The starting design is a 63-residue helical minibinder that lies with its second and third helices against bacterial ribose-5-phosphate isomerase B.

Target sequence: MKIAIGNDHAGTDYKLAIVGLLKSMSIEITNYGTDTIDSVDYADFVHPVATDVHNDDVDFGIIICGSGNGASMTANKHQKVRCALCWTKEIVQLSREHNDANILSIPARFVSLPQALEMVKTFLDTPFEGGRHERRIEKIPCS

Starting binder: NPLYEAILEAAKELGIDDLNNYESEKLIMEAVKEKFGFGDMSEDEQIEFMRLFSKYYLEAAAQ

Predicted complex (target, then binder):
């Protein structure tokens, strides 16, 4: 399994913990940063993650920002990306089961670090259900 | 464990009694990071620190 990860300055600490979790699972990681606490523009770190997912260069993406809204909007500009902004385990499960979400967006200001790690585990462990959901998600991209 | 003890000590010093609040967690995290010299750690040490912080914070919040 290969994962691309990116964050703005609000998500740096959470990204470090998530990287530790992913390494303990022997997952290959592409880290696009940011790796500092200096203020940065979220799009500069979200676009590379979304590009890798769009090109099938990774299996999933994880993006961590303050509220997650701008990051999620940015990721969802990519035609093959289905980015889900999630703040509970249940929303993460549904984003996978029903929506085949391929990028998890974590709002670091609004979830605890343990909740963020639980959401990542849930995202990676939850299969897409397929069936009638497949037809519906095929309508998401703009033509 | 020194990290667990530091979490409890930071909560006490900050007057925080509800560890299930994510804003409280961030205040405690910054205090504990400062105490352990997080900024001087290598990247691998920082990754391990954040992993252990999450583990012990969850344990402390369960008390």
């Amino acid at each position: 399994m290969k994962i691309a990860i990116g964050n703005d300055h609000a998500g740096t600490d959470y990204k470090l913990a998530i990287v530790g979790l992913l390494k303990s699972m022997s997952i290959e990681i592409t880290n696009y940063g940011t790796d500092t606490i200096d203020s940065v523009d979220y799009a500069d770190f979200v676009h590379p993650v979304a590009t890798d997912v769009h090109n099938d260069d990774v299996d999933f993406g994880i993006i961590i920002c303050g509220s997650g809204n701008g990051a999620s909007m940015t990721a969802n500009k990519h035609q093959k990306v289905r980015c889900a902004l999630c703040w509970t385990k249940e929303i993460v499960q549904l984003s996978r089961e029903h929506n085949d979400a391929n990028i998890l967006s974590i709002p670091a200001r609004f979830v605890s670090l343990p909740q963020a790690l639980e959401m990542v585990k849930t995202f990676l462990d939850t299969p897409f259900e397929g069936g009638r959901h497949e037809r519906r998600i095929e309508k998401i991209p703009c033509s | 464990n020194p990290l667990y003890e530091a979490i409890l000590e930071a909560a006490k010093e900050l007057g925080i009694d509800d560890l299930n609040n994510y804003e409280s967690e961030k205040l405690i995290m910054e205090a504990v990071k400062e105490k352990f010299g997080f900024g001087d750690m290598s990247e691998d040490e920082q990754i391990e620190f954040m992993r252990l912080f999450s583990k012990y914070y969850l344990e402390a919040a369960a008390q």

Binder helix 2 runs along the target's A108–S112 loop and reaches its D13, Y14 and L113. Binder helix 3 covers a largely nonpolar patch including the target's L16, A17, V19, L113 and P114. Salt bridges join binder K33 to target D13 and binder D44 to target K23.

All structures and outcomes here are computed predictions, and none has been measured. Each variant is compared with the template, meaning the best design up to that point.

## Variant 1: Y22V

Y22, on binder helix 2, lies against the target's loop residues R109, F110, V111 and S112. Changing it to valine is expected to help a great deal, and this variant becomes the template.

V22 keeps the contacts with target F110, V111 and S112 but no longer reaches R109. Nearby, binder K26 shifts from the target's R109 and V111 toward its Y14. A compact side chain may let the helix settle more comfortably against the loop, though the contacts alone do not explain so large a gain.

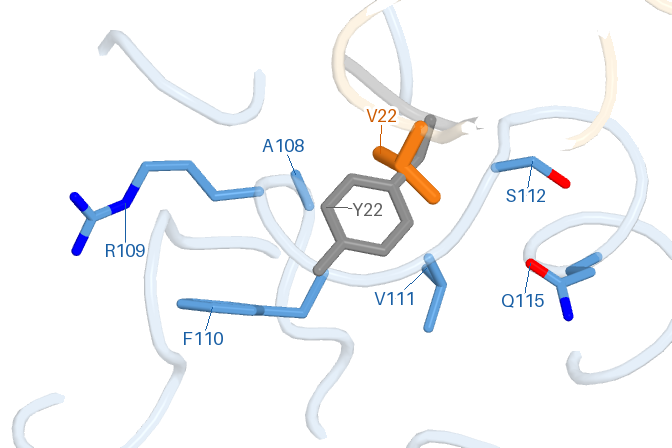
Y22V beside the target's A108–S112 loop, with the old side chain in gray, the new one in orange and target residues in blue. The close-ups each come from a single predicted structure, whose polar contacts are dashed; a bond that most other predictions lack is treated as absent in the text.

## Variant 2: R51Y

R51, on binder helix 3, only grazes the target's A17 and G20. Tyrosine here is expected to help, so it joins the template.

Y51 packs against target G20, L21, S24 and L117, and binder Y57 gains contact with target P114, although binder K26 loses target Y14. Glycine has no side chain, so G20 leaves an open spot on the target helix. A flat ring can probably cover it and reach the flanking leucines better than a flexible, charged arginine.

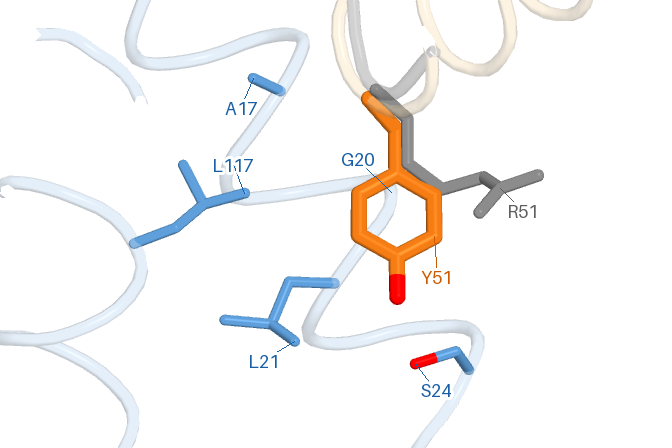
R51Y with target residues A17, G20, L21, S24 and L117.

## Variant 3: M29N+S54D

M29, on binder helix 2, touches the target's D13 and L113, while S54, on helix 3, touches its L113 and L117. The pair is expected to hurt badly and is not kept.

N29 loses target L113 and hardly reaches D13. D54 sits among the target's L113, P114 and L117, and binder E25 loses its hydrogen bond to target Y14. Both lost nonpolar packing and a carboxylate pressed against leucines are plausible costs, but this variant cannot separate them.

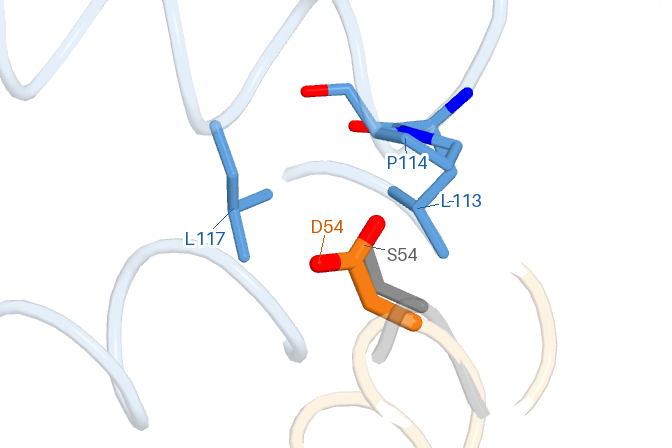
S54D with target residues L113, P114 and L117.

## Variant 4: M50L+F53Y

Both positions are on binder helix 3, where M50 rests on the target's D13, L16 and A17 and F53 just brushes its L113. Together the mutations are expected to make little difference, and the template stays.

L50 retains the methionine's partners and adds target L113, which Y53 also packs against. Meanwhile, binder E25 loses its packing on L113 and its hydrogen bond to target Y14. The gains and losses may roughly cancel.

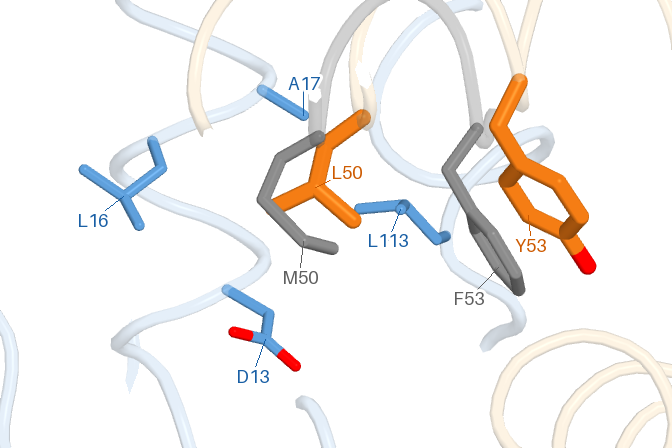
M50L+F53Y with target residues D13, L16, A17 and L113.

## Variant 5: M50L

Now M50, the binder's contact with target D13, L16 and A17, changes alone. This is expected to hurt severely, so methionine remains.

L50 again adds target L113, and binder E25 again loses its L113 packing and Y14 hydrogen bond. Branched leucine may fit this space less well than flexible methionine. Comparison with variant 4 suggests that F53Y compensates for it, although the contacts do not show clearly how.

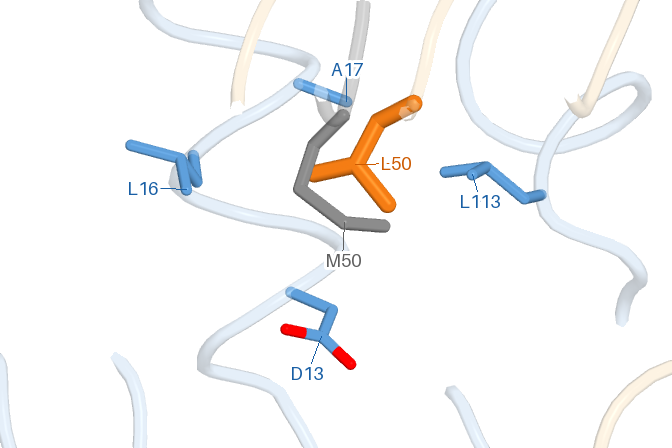
M50L with target residues D13, L16, A17 and L113.

## Variant 6: Y51K

The template's Y51 covers target G20, L21, S24 and L117. Lysine in its place is expected to hurt and is dropped.

K51 makes only glancing contact with target A17 and G20, much as the original arginine did. Binder I47 also loses target V19, and binder Y57 loses target P114. Both long cations leave this patch largely uncovered, supporting the idea that it suits a ring.

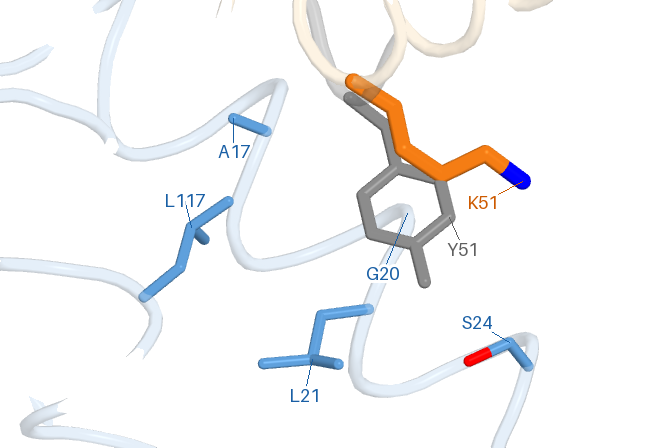
Y51K with target residues A17, G20, L21, S24 and L117.

## Variant 7: K26L+Q46Y

In the current template, K26 on helix 2 has no stable target contact, and Q46 on helix 3 skims the target's L16. The combination is expected to hurt substantially, leaving the template unchanged.

L26 scarcely meets target Y14 and R109, while Y46 hydrogen-bonds to target D13 and packs on L16. These contacts do not account for the loss. Binder K26 forms hydrogen bonds in several other models, which leucine's side chain cannot, but either mutation could be responsible.

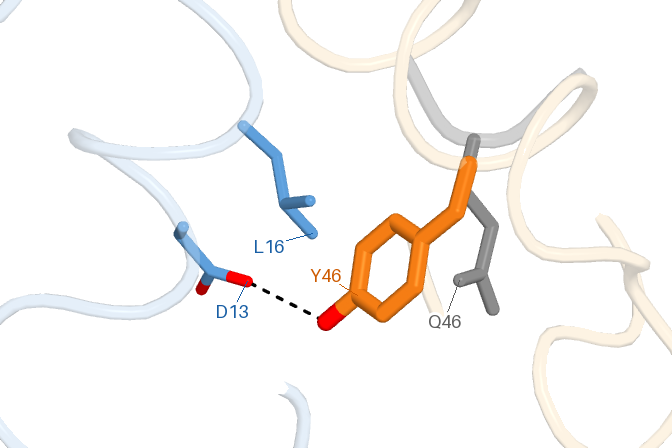
Q46Y with target residues D13 and L16.

## Variant 8: M29R+S54A

Binder M29 packs on target D13 and L113, and binder S54 on target L113 and L117. This pair is expected to help, and both mutations enter the template.

R29 still packs on the target's D13 and L113, and adds a salt bridge to D13 and a hydrogen bond to Y14, which binder E25 gives up. A54 keeps serine's contacts. Arginine plausibly suits this mixed surface, laying its carbon chain on leucine and its charge by aspartate. Alanine favors helices and puts no hydroxyl against the leucines. Neither is tested alone, so the credit belongs to the pair.

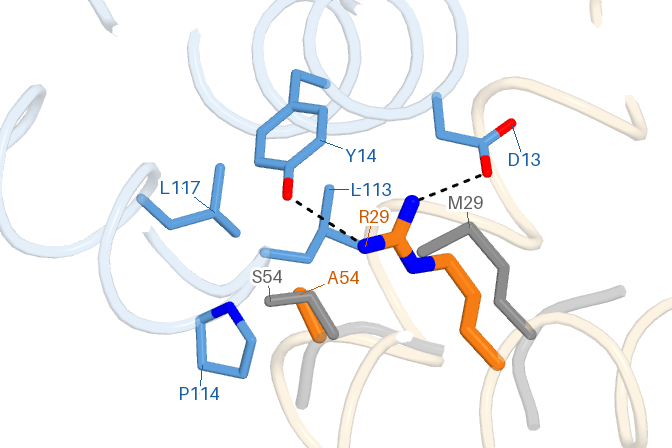
M29R+S54A with target residues D13, Y14, L113, P114 and L117.

## Variant 9: A54I

Binder A54 sits against target L113 and L117. Enlarging it to isoleucine is expected to hurt, so alanine stays.

I54 additionally reaches target P114, but binder I47 loses target V19 and binder M50 loses target L16. Branching close to the backbone may nudge helix 3 away from its other partners.

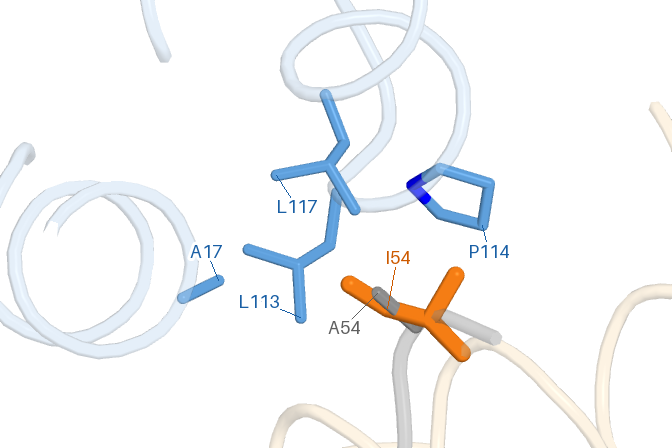
A54I with target residues A17, L113, P114 and L117.

## Variant 10: E23Q+K26W

On binder helix 2, E23 has no consistent target partner. In this template, K26 hydrogen-bonds to the target's Y14 and A108 backbone and packs on its R109. The double mutation is expected to hurt greatly and is discarded.

The prediction gives no reliable placement for this binder, so new contacts cannot be assigned. Replacing lysine's hydrogen bonds with a bulky ring is a plausible cause, though E23Q may contribute.

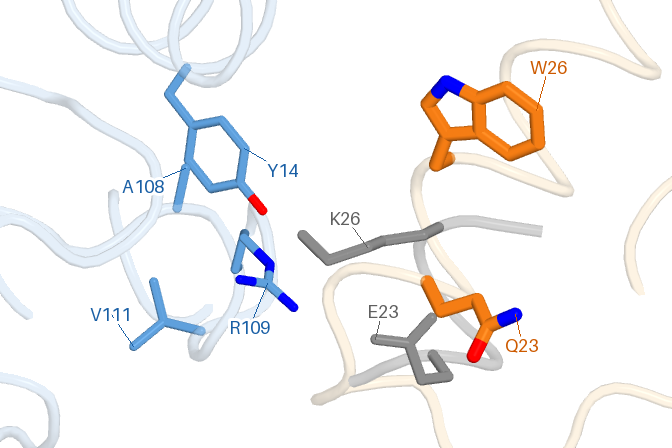
E23Q+K26W laid onto the earlier design's pose, with target residues Y14, A108, R109 and V111.

## Variant 11: K33R

K33, on binder helix 2, forms a salt bridge with target D13. With arginine, essentially no change is expected, and the template keeps lysine.

R33 makes the same salt bridge, suggesting that either positive side chain can do this job.

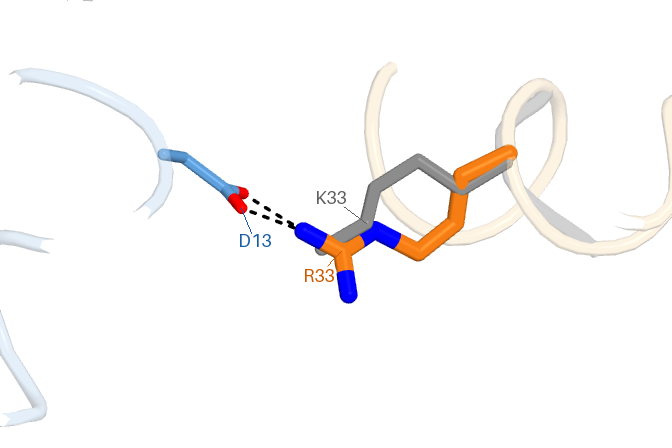
K33R with target residue D13.

## Variant 12: E25R+Q46R

Binder E25 packs on target S112, L113 and P114 and hydrogen-bonds to the L113 backbone, while binder Q46 now rests on target L16. Two arginines here are expected to hurt heavily, and neither is carried forward.

R25 forms a salt bridge with target D13 but gives up S112, P114 and the backbone bond. R46 keeps target L16 and bonds to the backbone of target D35. Binder V22 loses target F110 and V111, and binder R29 loses its bond to target Y14. The new polar contacts apparently cannot repay the loss of helix 2's seat on the loop.

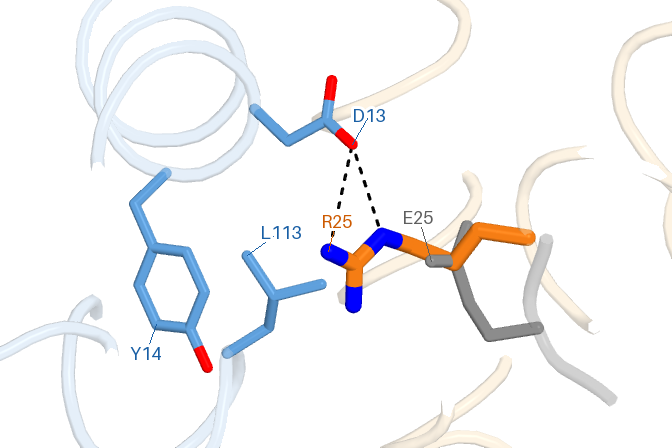
E25R with target residues D13, Y14 and L113, with the old binder laid onto the new pose.

## Variant 13: F38Y

F38, in a binder loop, makes only faint contact with target D13 and L16. Tyrosine is expected to be about neutral and is not adopted.

Y38 remains just as peripheral, so its hydroxyl probably has little to engage.

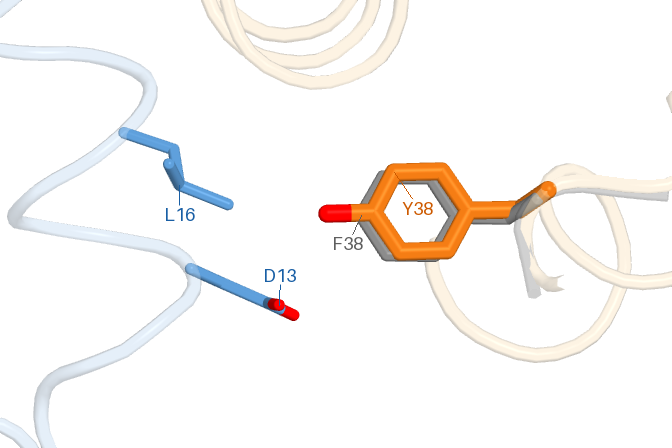
F38Y with target residues D13 and L16.

## Variant 14: V22W+Y51M

Binder V22 touches target F110 and V111, and binder Y51 spans target G20, L21, S24 and L117. Changing both is expected to hurt, so the template stands.

W22 spreads across the target's R109–S112, much like the original tyrosine, while M51 keeps only target G20. Either could explain the result, since earlier variants favored valine over a ring at 22 and a ring over flexible chains at 51.

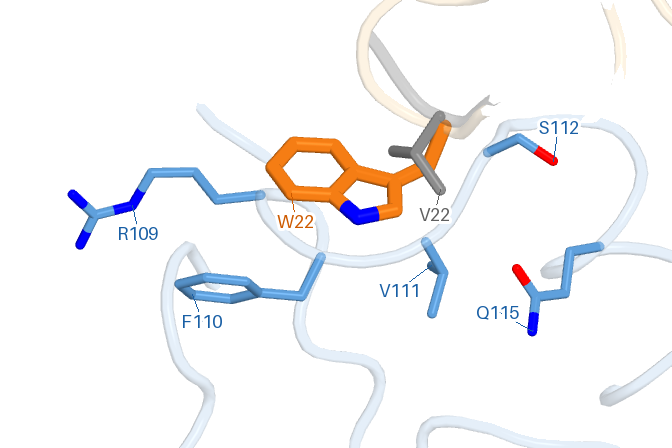
V22W with target residues R109, F110, V111, S112 and Q115.

## Variant 15: E25N+A54Y

Binder E25 contacts target S112, L113 and P114, including the L113 backbone, and binder A54 contacts target L113 and L117. The pair is expected to leave things much as they are and is not kept.

N25 retains target S112 and P114 but loses L113. Y54 packs on target P114 and L117 and hydrogen-bonds to E118, which may offset that loss. Position 54 can evidently hold a large side chain, at least in this combination.

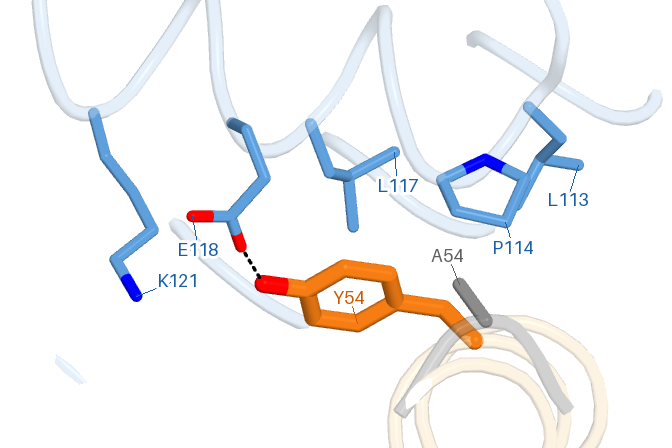
A54Y with target residues L113, P114, L117, E118 and K121.

## Variant 16: E43L+Q46L

On binder helix 3, E43 lies near the like-charged target D35, and Q46 packs on target L16. No real change is expected from two leucines, and the template is retained.

L43 touches target D35 without the charge repulsion, and L46 keeps target L16. That repulsion may cost little, perhaps because water screens it.

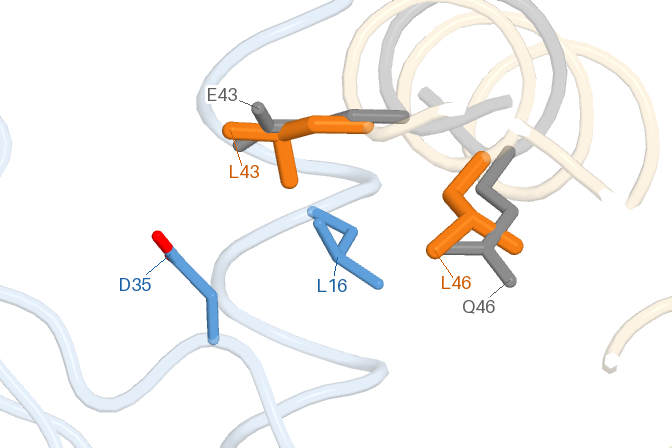
E43L+Q46L with target residues L16 and D35.

## Variant 17: R29Y

Binder R29 forms a salt bridge with target D13, hydrogen-bonds to target Y14 and packs on target L113. Tyrosine is expected to hurt sharply, so arginine stays.

Y29 packs on and hydrogen-bonds to target D13, but the charge pairing and the Y14 and L113 contacts disappear. This single mutation suggests that arginine's value lies in serving these neighbors together.

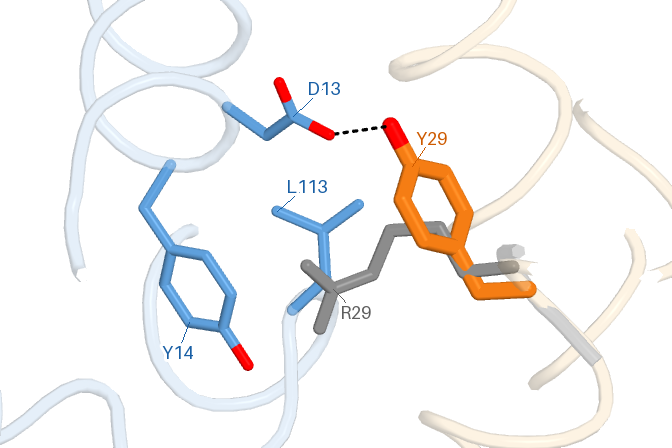
R29Y with target residues D13, Y14 and L113.

## The final design and what the target wants

The best design overall is variant 8, which carries Y22V+M29R+R51Y+S54A. It is predicted to be far better than the start, with a confidently modelled interface.

Final binder: NPLYEAILEAAKELGIDDLNNVESEKLIREAVKEKFGFGDMSEDEQIEFMYLFAKYYLEAAAQ

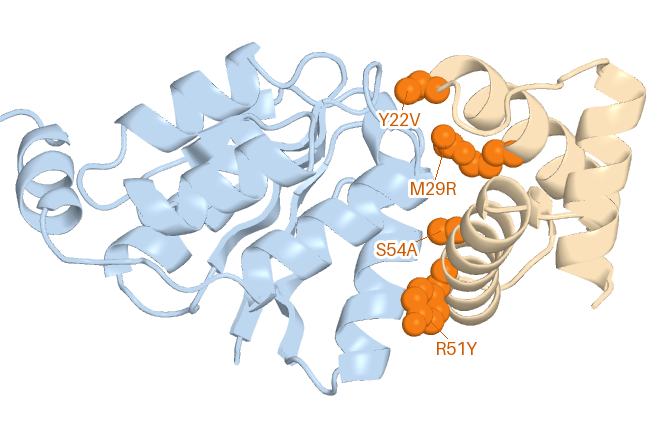
The final complex, with the target in pale blue, the binder in pale orange and the side chains that differ from the start as orange spheres.

On binder helix 2, the predictions favor compact valine at 22 against target F110 and V111, arginine at 29 across target D13, Y14 and L113, and either lysine or arginine at 33 for target D13. They also support keeping binder E25 and K26, which hydrogen-bond to the target backbone, though both were changed only in pairs.

On helix 3, they favor methionine at 50 over target L16 and A17, and tyrosine at 51 over target G20 and its neighboring leucines. Alanine suits 54, with tyrosine tolerated alongside E25N. Binder I47, F53, Y57 and L58 complete the nonpolar face, while positions 38 and 43 appear more forgiving.

The predictions argue against large rings at 22, tyrosine at 29, leucine alone at 50, long cations at 51 and isoleucine at 54. Aspartate at 54 and arginine at 25 are also suspect, on evidence from paired mutations. An added contact is a poor bargain here when it unseats either helix from the partners it already has.